# An antibody Fv against a DUF1330 domain-containing protein

The target, a DUF1330 domain-containing protein: MKGYWLILKAEVSDQEAQAKYNRLWRPIEERYEARINPTKVPPLLVEVRDAPHVIVVEFPSPEAAKACYEDSDYQEARRVALRAAPRELMILQGDLG

The starting Fv, with each chain numbered sequentially: VH: EVQLQQSGAELVKPGASVKLSCTASGFTFSKVTMHWVKQRPEQGLEWIGRILLTIDRIKYDPKFQGKATITADTSSNSAYLQLSSLTSEDTAVYYCSRDYQFVPLVYWGQGTLVTVSA VL: DIQMTQSPSSLSASLGGKVTITCKASQDIQNFLAWYQHKPGKGPRLLIHYADTLLPGIPSRFSGSGSGRDYSFSISNLEPEDIATYYCLQSLKLYTFGGGTKLEIK

Here is the predicted structure of the unmutated complex.
Amino acid sequence: MKGYWLILKAEVSDQEAQAKYNRLWRPIEERYEARINPTKVPPLLVEVRDAPHVIVVEFPSPEAAKACYEDSDYQEARRVALRAAPRELMILQGDLG
Amino acid sequence: EVQLQQSGAELVKPGASVKLSCTASGFTFSKVTMHWVKQRPEQGLEWIGRILLTIDRIKYDPKFQGKATITADTSSNSAYLQLSSLTSEDTAVYYCSRDYQFVPLVYWGQGTLVTVSA
Amino acid sequence: DIQMTQSPSSLSASLGGKVTITCKASQDIQNFLAWYQHKPGKGPRLLIHYADTLLPGIPSRFSGSGSGRDYSFSISNLEPEDIATYYCLQSLKLYTFGGGTKLEIK
Repeated sequence: MKGYWLILKAEVSDQEAQAKYNRLWRPIEERYEARINPTKVPPLLVEVRDAPHVIVVEFPSPEAAKACYEDSDYQEARRVALRAAPRELMILQGDLG
Repeated sequence: EVQLQQSGAELVKPGASVKLSCTASGFTFSKVTMHWVKQRPEQGLEWIGRILLTIDRIKYDPKFQGKATITADTSSNSAYLQLSSLTSEDTAVYYCSRDYQFVPLVYWGQGTLVTVSA
Repeated sequence: DIQMTQSPSSLSASLGGKVTITCKASQDIQNFLAWYQHKPGKGPRLLIHYADTLLPGIPSRFSGSGSGRDYSFSISNLEPEDIATYYCLQSLKLYTFGGGTKLEIK
């Protein structure tokens, strides 16, 4: 039904790269109707290694979540995001309620 | 070279429907966002909606919900706008447009005039 | 819904002069604002995106500025080919055009 990205992200070390990523992301967000952190409650981090930030991105479908990641514009934005901070990104399939 | 070629002018009666086409060349059609825009005489531009062809996902301006239907056919590299239950308010030039990279509505067709006349 | 208020609705200026057009958004649109030129019989032409960035091939006598809710577009050294209607477009949430500005040169 819905699709999701789960992102485990380190602290930002390049603020200019982060700002550029945020700008590039916005038209992609509109294109795929993505919702960043659709819950309003921060996650309780119990066991983490080097990812103090958890980001959930909700998409209208699993197909939209996959298509967004494969989008050539997103791949360009992704290279900028990786300059800002290391991260692990997982595409979750299924409904998180 | 990117080109968007739109179908010819339409003269139609109130209450009828019309289907306009926009045929693309010079790019990979299945991976773009296509938009439709209305321009009434002596009035400005109005965004109607768009289709994201990668996943066939359509979004409309609420004012055009029920009036407009956007479709596409990747085998003919064409996007379509169907307008139903036509009234004089639907007399306008209709444009198709596509995004380029991070920038929306970059390339435009030449427009199709629809005239609704009793 | 984001509304766009464009001013003025029409404008008359002399060749070689300068004109300025404004758009005000109903909320902060974070520089997701574009400017288009529209001539009869043709599709609109994108001039500026992201408030101030000229597209390749657009003369530098066109300029854009602004932030937040308030944006401006200027044409300096007006030429006869600048006779057109100009529109702003916000693209932060869906897409909304301003009401347009008809430019005439006297």

All structures and effects described here come from a structural model and are predictions that no experiment has checked.

## Round 1: VL L92Y

Does VL L92Y, in CDR-L3, leave the target more firmly bound than the starting design does? Yes, the prediction is for much firmer binding.

L92 rests against R26, in a target helix. Y92 keeps that contact and adds a hydrogen bond from its own backbone to R26. An aromatic ring is a good partner for arginine's flat, charged end, and it may also settle the loop where the new bond can form. This design becomes the template, the best so far, on which the next swap is made.

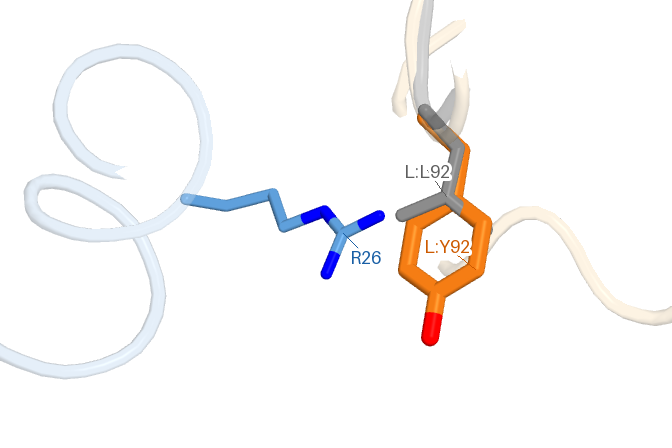
VL L92Y beside target R26, with the old side chain in gray, the new one in orange and the target in blue. Here and below, any dashes link polar atoms that lie close in one sampled model; the discussion ignores those that don't recur across predictions.

## Round 2: VH L52N

Is VH L52N, in CDR-H2, harmful or helpful to the complex? It is predicted to be very harmful.

L52 lies against target R31 and Y32, where a leucine can cover the arginine's hydrocarbon stem and meet the tyrosine ring. With asparagine, the model cannot place the binder reliably. A short polar side chain probably serves this greasy patch poorly. The template keeps L52.

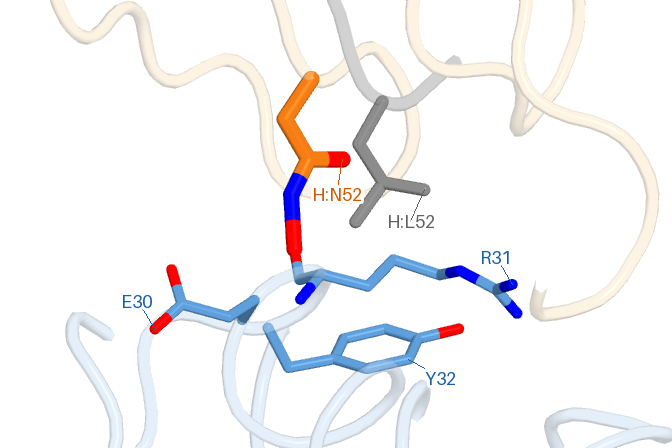
VH L52N with target E30, R31 and Y32.

## Round 3: VH L52M

Does VH L52M make this Fv a better binder? No, it is predicted to be a far worse one.

Methionine only grazes target R31 and Y32, and the binder sits in a different pose. Since methionine is also hydrophobic, the site seems to need leucine's compact, branched shape as well. The swap is dropped.

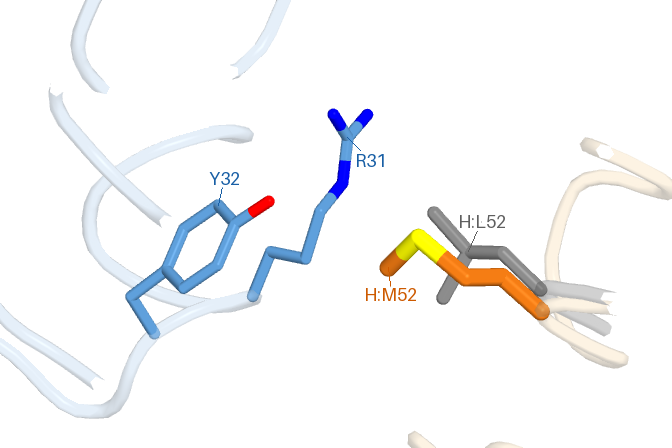
VH L52M with target R31 and Y32, the old binder laid onto the new pose.

## Round 4: VH L52I and VL F32L

How do VH L52I and VL F32L together affect the thermodynamic favourability of binding? The predicted favourability falls steeply.

In the template, VH L52 meets target R31 and Y32, while VL F32, in CDR-L1, lies across target R23, R26 and P27. The variant has no dependable pose. Isoleucine branches closer to the backbone than leucine, and the VL swap removes an aromatic face, so either or both could be responsible. Neither is kept.

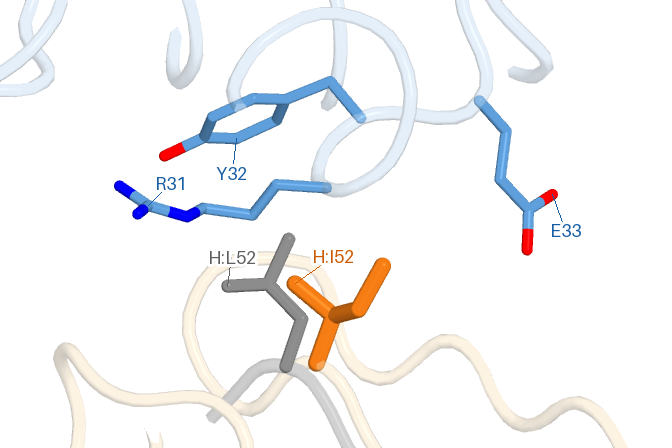
VH L52I with target R31, Y32 and E33.

## Round 5: VL Y50R

Is the target held more firmly with VL Y50R, in CDR-L2, than with the template? No, the modelled hold is much weaker.

Y50 leans on target R23. Arginine still reaches that residue, but brings one positive charge close to another. Repulsion and the loss of the ring are the likely costs, and Y50 stays.

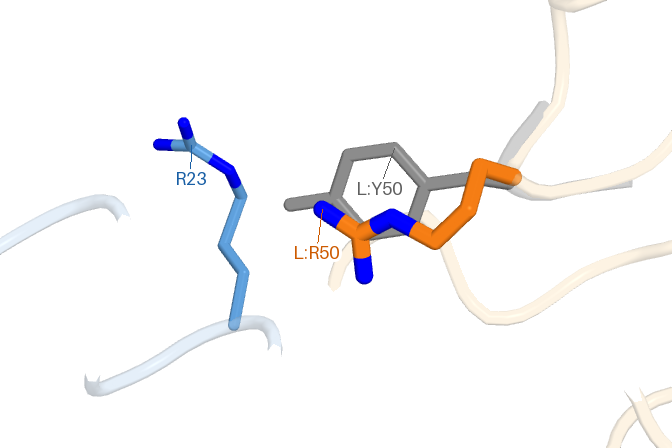
VL Y50R beside target R23.

## Round 6: VH L52Q

Does VH L52Q help or harm the complex? The model predicts severe harm.

As with asparagine, leucine's fit against target R31 and Y32 gives way to an uncertain pose. A longer amide is no remedy, which supports the idea that this spot needs a well-fitted nonpolar group. The template is unchanged.

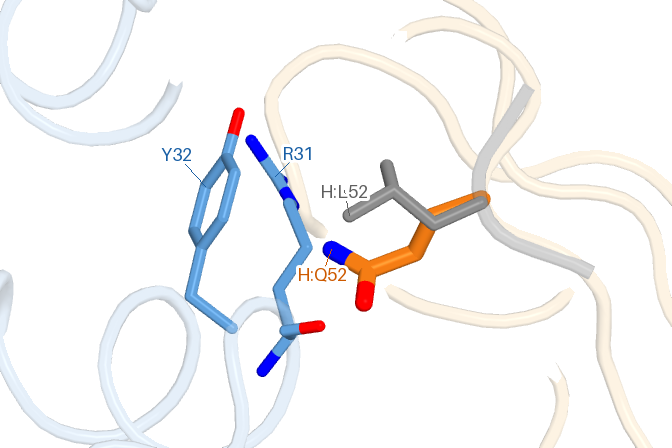
VH L52Q with target R31 and Y32, the variant laid onto the earlier design's pose.

## Round 7: VL Y50H

Is the Fv a better binder with VL Y50H? No, it is expected to be a worse one.

Histidine keeps tyrosine's contact with target R23 and adds a hydrogen bond to it. Elsewhere, VH R50 stops resting against target R31. The smaller, more polar ring may cover the arginine less well, and the new bond apparently does not compensate. The swap is set aside.

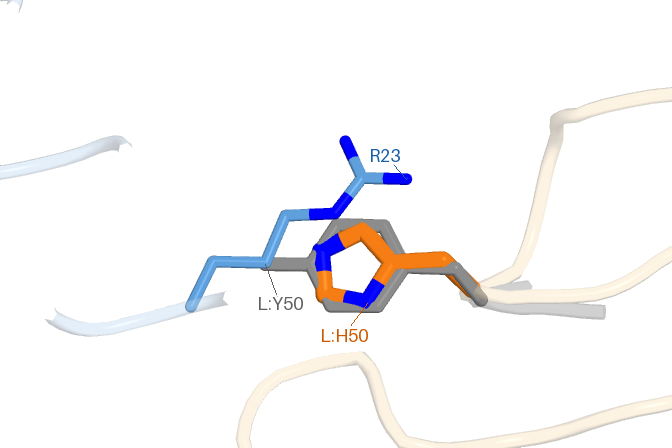
VL Y50H beside target R23.

## Round 8: VL Y50N

What does VL Y50N do to the favourability of binding? It goes down sharply in the prediction.

Asparagine hydrogen-bonds to target R23 but no longer lies against it. The pose shifts, and VH R50 loses its contact with target R31 and its salt bridge with target E33. With histidine costing less than asparagine or arginine, a ring looks more valuable here than a hydrogen bond. Tyrosine remains.

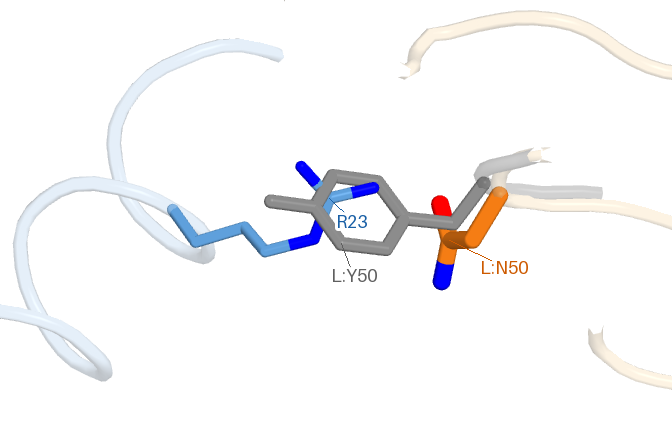
VL Y50N beside target R23.

## Round 9: VL Y95D

Does VL Y95D, in CDR-L3, give a firmer grip on the target than the template has? No, the computed grip is weaker.

Y95 only brushes target E30, and aspartate makes no lasting contact with the target. VH K59 comes to rest against target E33, but VH R50 loses its salt bridge to E33 and its contact with target R31. Tyrosine may support neighbouring binder side chains, and an acid may be unwelcome near E30. The swap is not kept.

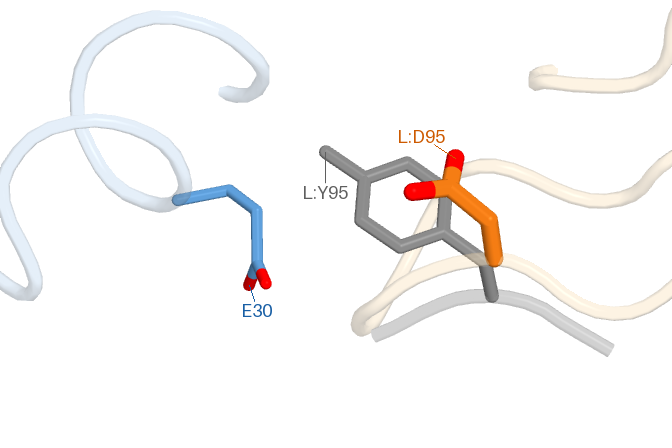
VL Y95D near target E30.

## Round 10: VH T54I

Is VH T54I, in CDR-H2, harmful or helpful? It is harmful, according to the prediction.

Threonine makes only glancing contact with target A67, whereas isoleucine sits against it. VH R50 also loses its contact with target R31. A closer hydrophobic fit would ordinarily help, and the contacts do not clearly explain the result. The template retains T54.

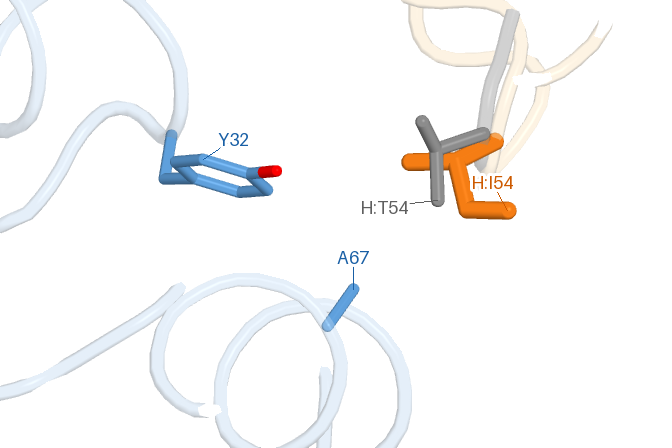
VH T54I with target Y32 and A67.

## Round 11: VH T33R

Does VH T33R, in CDR-H1, improve the binder? No, the predicted binding is far worse.

T33 scarcely reaches target R31. Arginine presses against R31, bringing like charges together, and forms a salt bridge with target D73. VH I55 gains contact with target Y32, but VH R50 loses its bridge to target E33. Repulsion and the lost bridge probably outweigh the gains, and T33 stays.

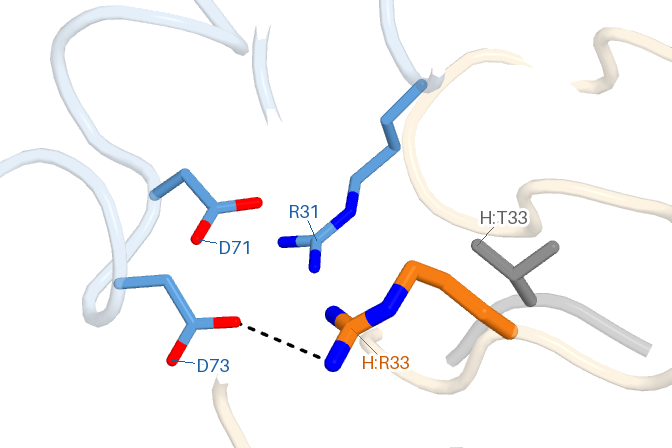
VH T33R with target R31, D71 and D73.

## Round 12: VH Q101R

How is the favourability of binding affected by VH Q101R, in CDR-H3? It is predicted to go up.

Q101 hydrogen-bonds to target R31 through its backbone. Arginine preserves that bond and reaches E76, in a target helix, to form a salt bridge that probably explains the gain. VH R50 again loses its contact with target R31, so that loss alone need not spoil a design. This variant becomes the template.

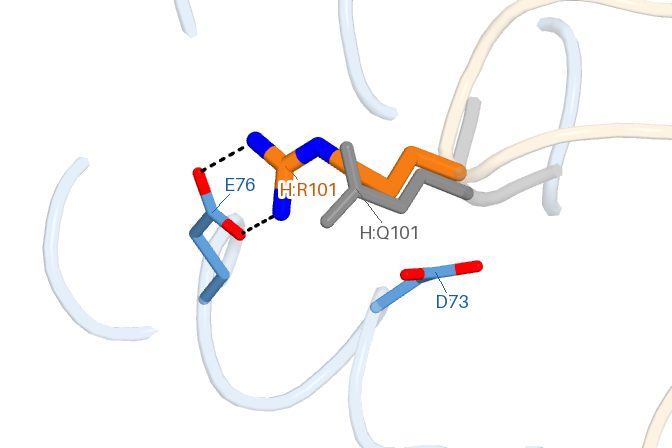
VH Q101R with target D73 and E76.

## Round 13: VL K93S and VL L94F

Do VL K93S and VL L94F, both in CDR-L3, hold the target more firmly than the template does? No, the predicted hold is about as firm.

Serine, like lysine, only skims target R26 and E30. The hydrogen bond from position 94 to E30 uses the binder's backbone and survives the swap, while VH R50 regains contact with target R31. These side chains seem to contribute little, though opposing effects could cancel. Neither swap is carried forward.

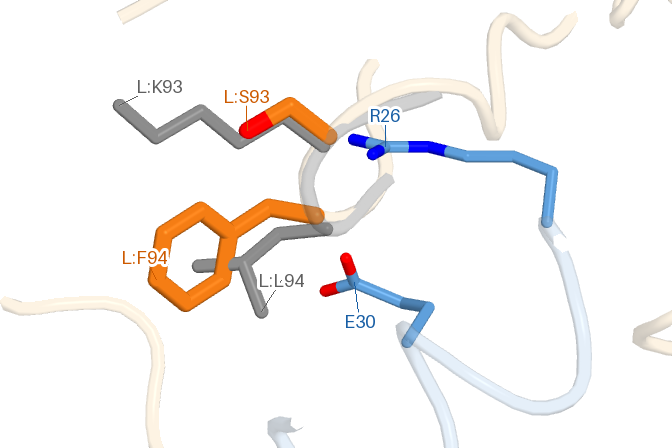
VL K93S and VL L94F with target R26 and E30.

## Round 14: VL F32Y

Does VL F32Y help or harm the complex? Neither, as its modelled effect is roughly neutral.

F32 lies across target R23, R26 and P27. Tyrosine stays against R26 and hydrogen-bonds to the backbone of R23, but gives up the close fit with R23 and P27. The exchange appears to be even, so the template keeps phenylalanine.

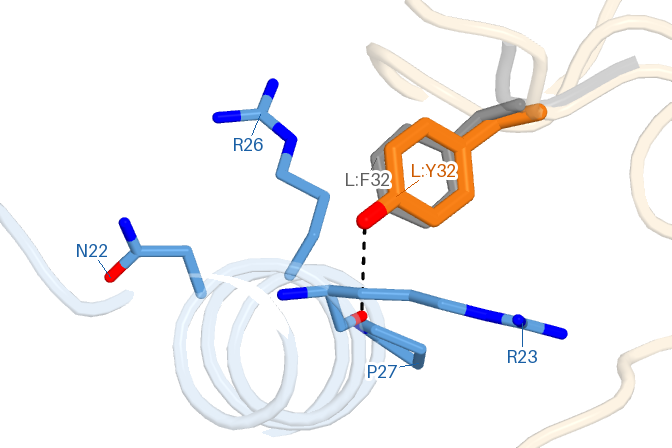
VL F32Y with target N22, R23, R26 and P27.

## Round 15: VH F102K

Does VH F102K, in CDR-H3, make a better binder? No, the model predicts a worse one.

F102 nestles among the target's helical residues L24, P27, I28, D73 and E76. Lysine still meets L24 and P27, and its backbone hydrogen-bonds to D73, while VH R50 regains contact with target R31. However, the snug fit against I28, D73 and E76 is lost, and no salt bridge replaces it. Despite the nearby acids, this site seems to prefer a broad hydrophobic ring. F102 stays.

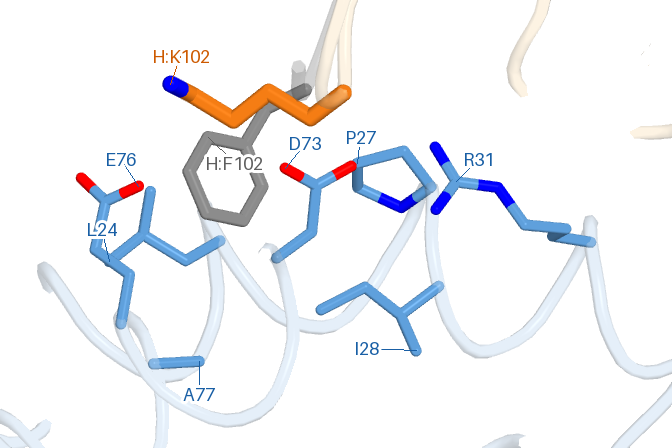
VH F102K with target L24, P27, I28, R31, D73, E76 and A77.

## Round 16: VH R57L and VL T53E

What happens to the favourability of binding with VH R57L and VL T53E? The computed favourability rises.

VH R57, in CDR-H2, lies against target loop residues E33 and P60 and forms a salt bridge with E33. Leucine gives up the bridge but keeps both contacts and adds target Y32. VH K59 also loses its bridge to E33, although VH R50 keeps its own.

In CDR-L2, VL T53 hardly reaches target R23, whereas glutamate forms a salt bridge with it. Wider nonpolar contact and the new charge pair are both plausible benefits, but neither swap is tested alone. Both enter the template.

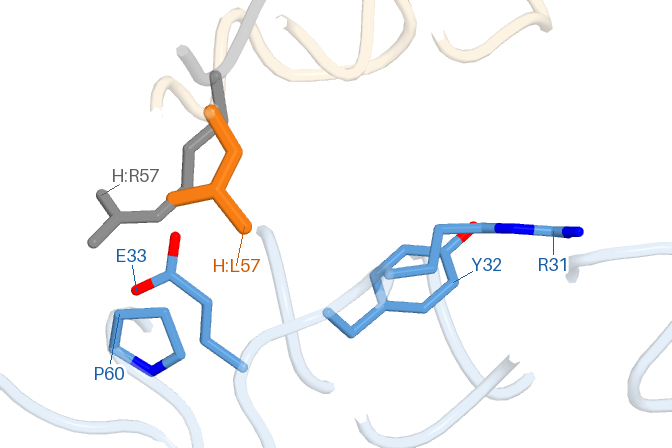
VH R57L with target R31, Y32, E33 and P60.

## Round 17: VL Y50K and VL E53L

Is the target bound more firmly with VL Y50K and VL E53L than with the template? No, it is predicted to be bound far less firmly.

Lysine replaces the ring against target R23 with a nearby positive charge. Leucine removes the salt bridge to R23 and finds no stable contact of its own. VH R101 gains a bridge to target D73, apparently too little to compensate. The result echoes VL Y50R, though the cost cannot be divided between these swaps. Both are dropped.

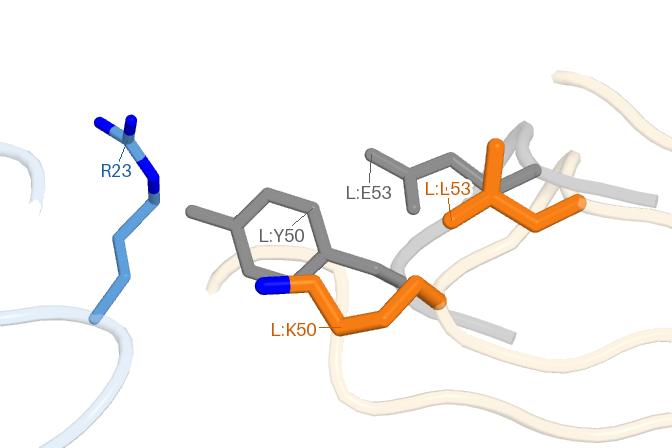
VL Y50K and VL E53L near target R23.

## The resulting design

The best design overall comes from round 16 and carries VH R57L, VH Q101R, VL T53E and VL L92Y. It is predicted to bind far better than the starting Fv, and its interface is modelled with confidence.

Its sequence: VH: EVQLQQSGAELVKPGASVKLSCTASGFTFSKVTMHWVKQRPEQGLEWIGRILLTIDLIKYDPKFQGKATITADTSSNSAYLQLSSLTSEDTAVYYCSRDYRFVPLVYWGQGTLVTVSA VL: DIQMTQSPSSLSASLGGKVTITCKASQDIQNFLAWYQHKPGKGPRLLIHYADELLPGIPSRFSGSGSGRDYSFSISNLEPEDIATYYCLQSYKLYTFGGGTKLEIK

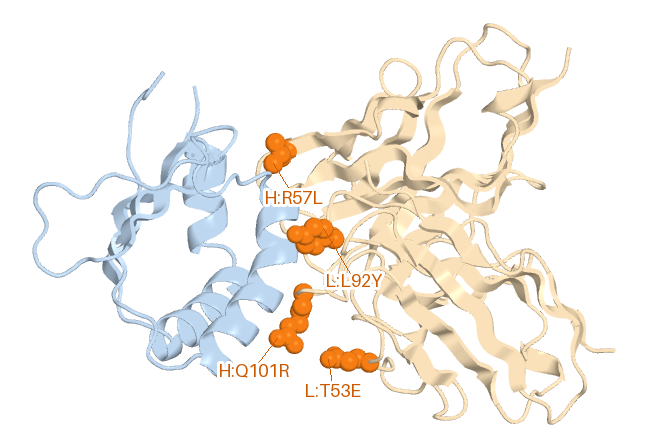
The whole final complex, with the target in pale blue, the binder in pale orange and the side chains that differ from the start as orange spheres.

## What this target wants from a binder

Around target R23 and R26, the predictions favor aromatic side chains: tyrosine at VL 50 and VL 92, and phenylalanine or tyrosine at VL 32. Glutamate at VL 53 complements R23, although its benefit is seen only together with VH R57L. Tyrosine also outperforms aspartate at VL 95, beside target E30.

On the target's nonpolar surfaces, the predictions favor a close fit. Leucine at VH 52, against target R31 and Y32, beats every replacement tried, and phenylalanine at VH 102 suits target L24, P27 and I28. VH I55 covers target E63 and A64, and VH L57 covers target Y32, E33 and P60.

Positive charge is favored where it pairs cleanly with an acid, as VH R101 does with target E76. VH R50, which bridges to target E33 and hydrogen-bonds to the backbone of E30 and R31, is never swapped, but the variants in which it loses that bridge are all predicted to bind worse.

The predictions argue against placing positive charge beside target R23 or R31, and against trading a well-seated ring or leucine for a polar side chain. An added hydrogen bond or salt bridge is expected to help most when the surrounding fit is preserved.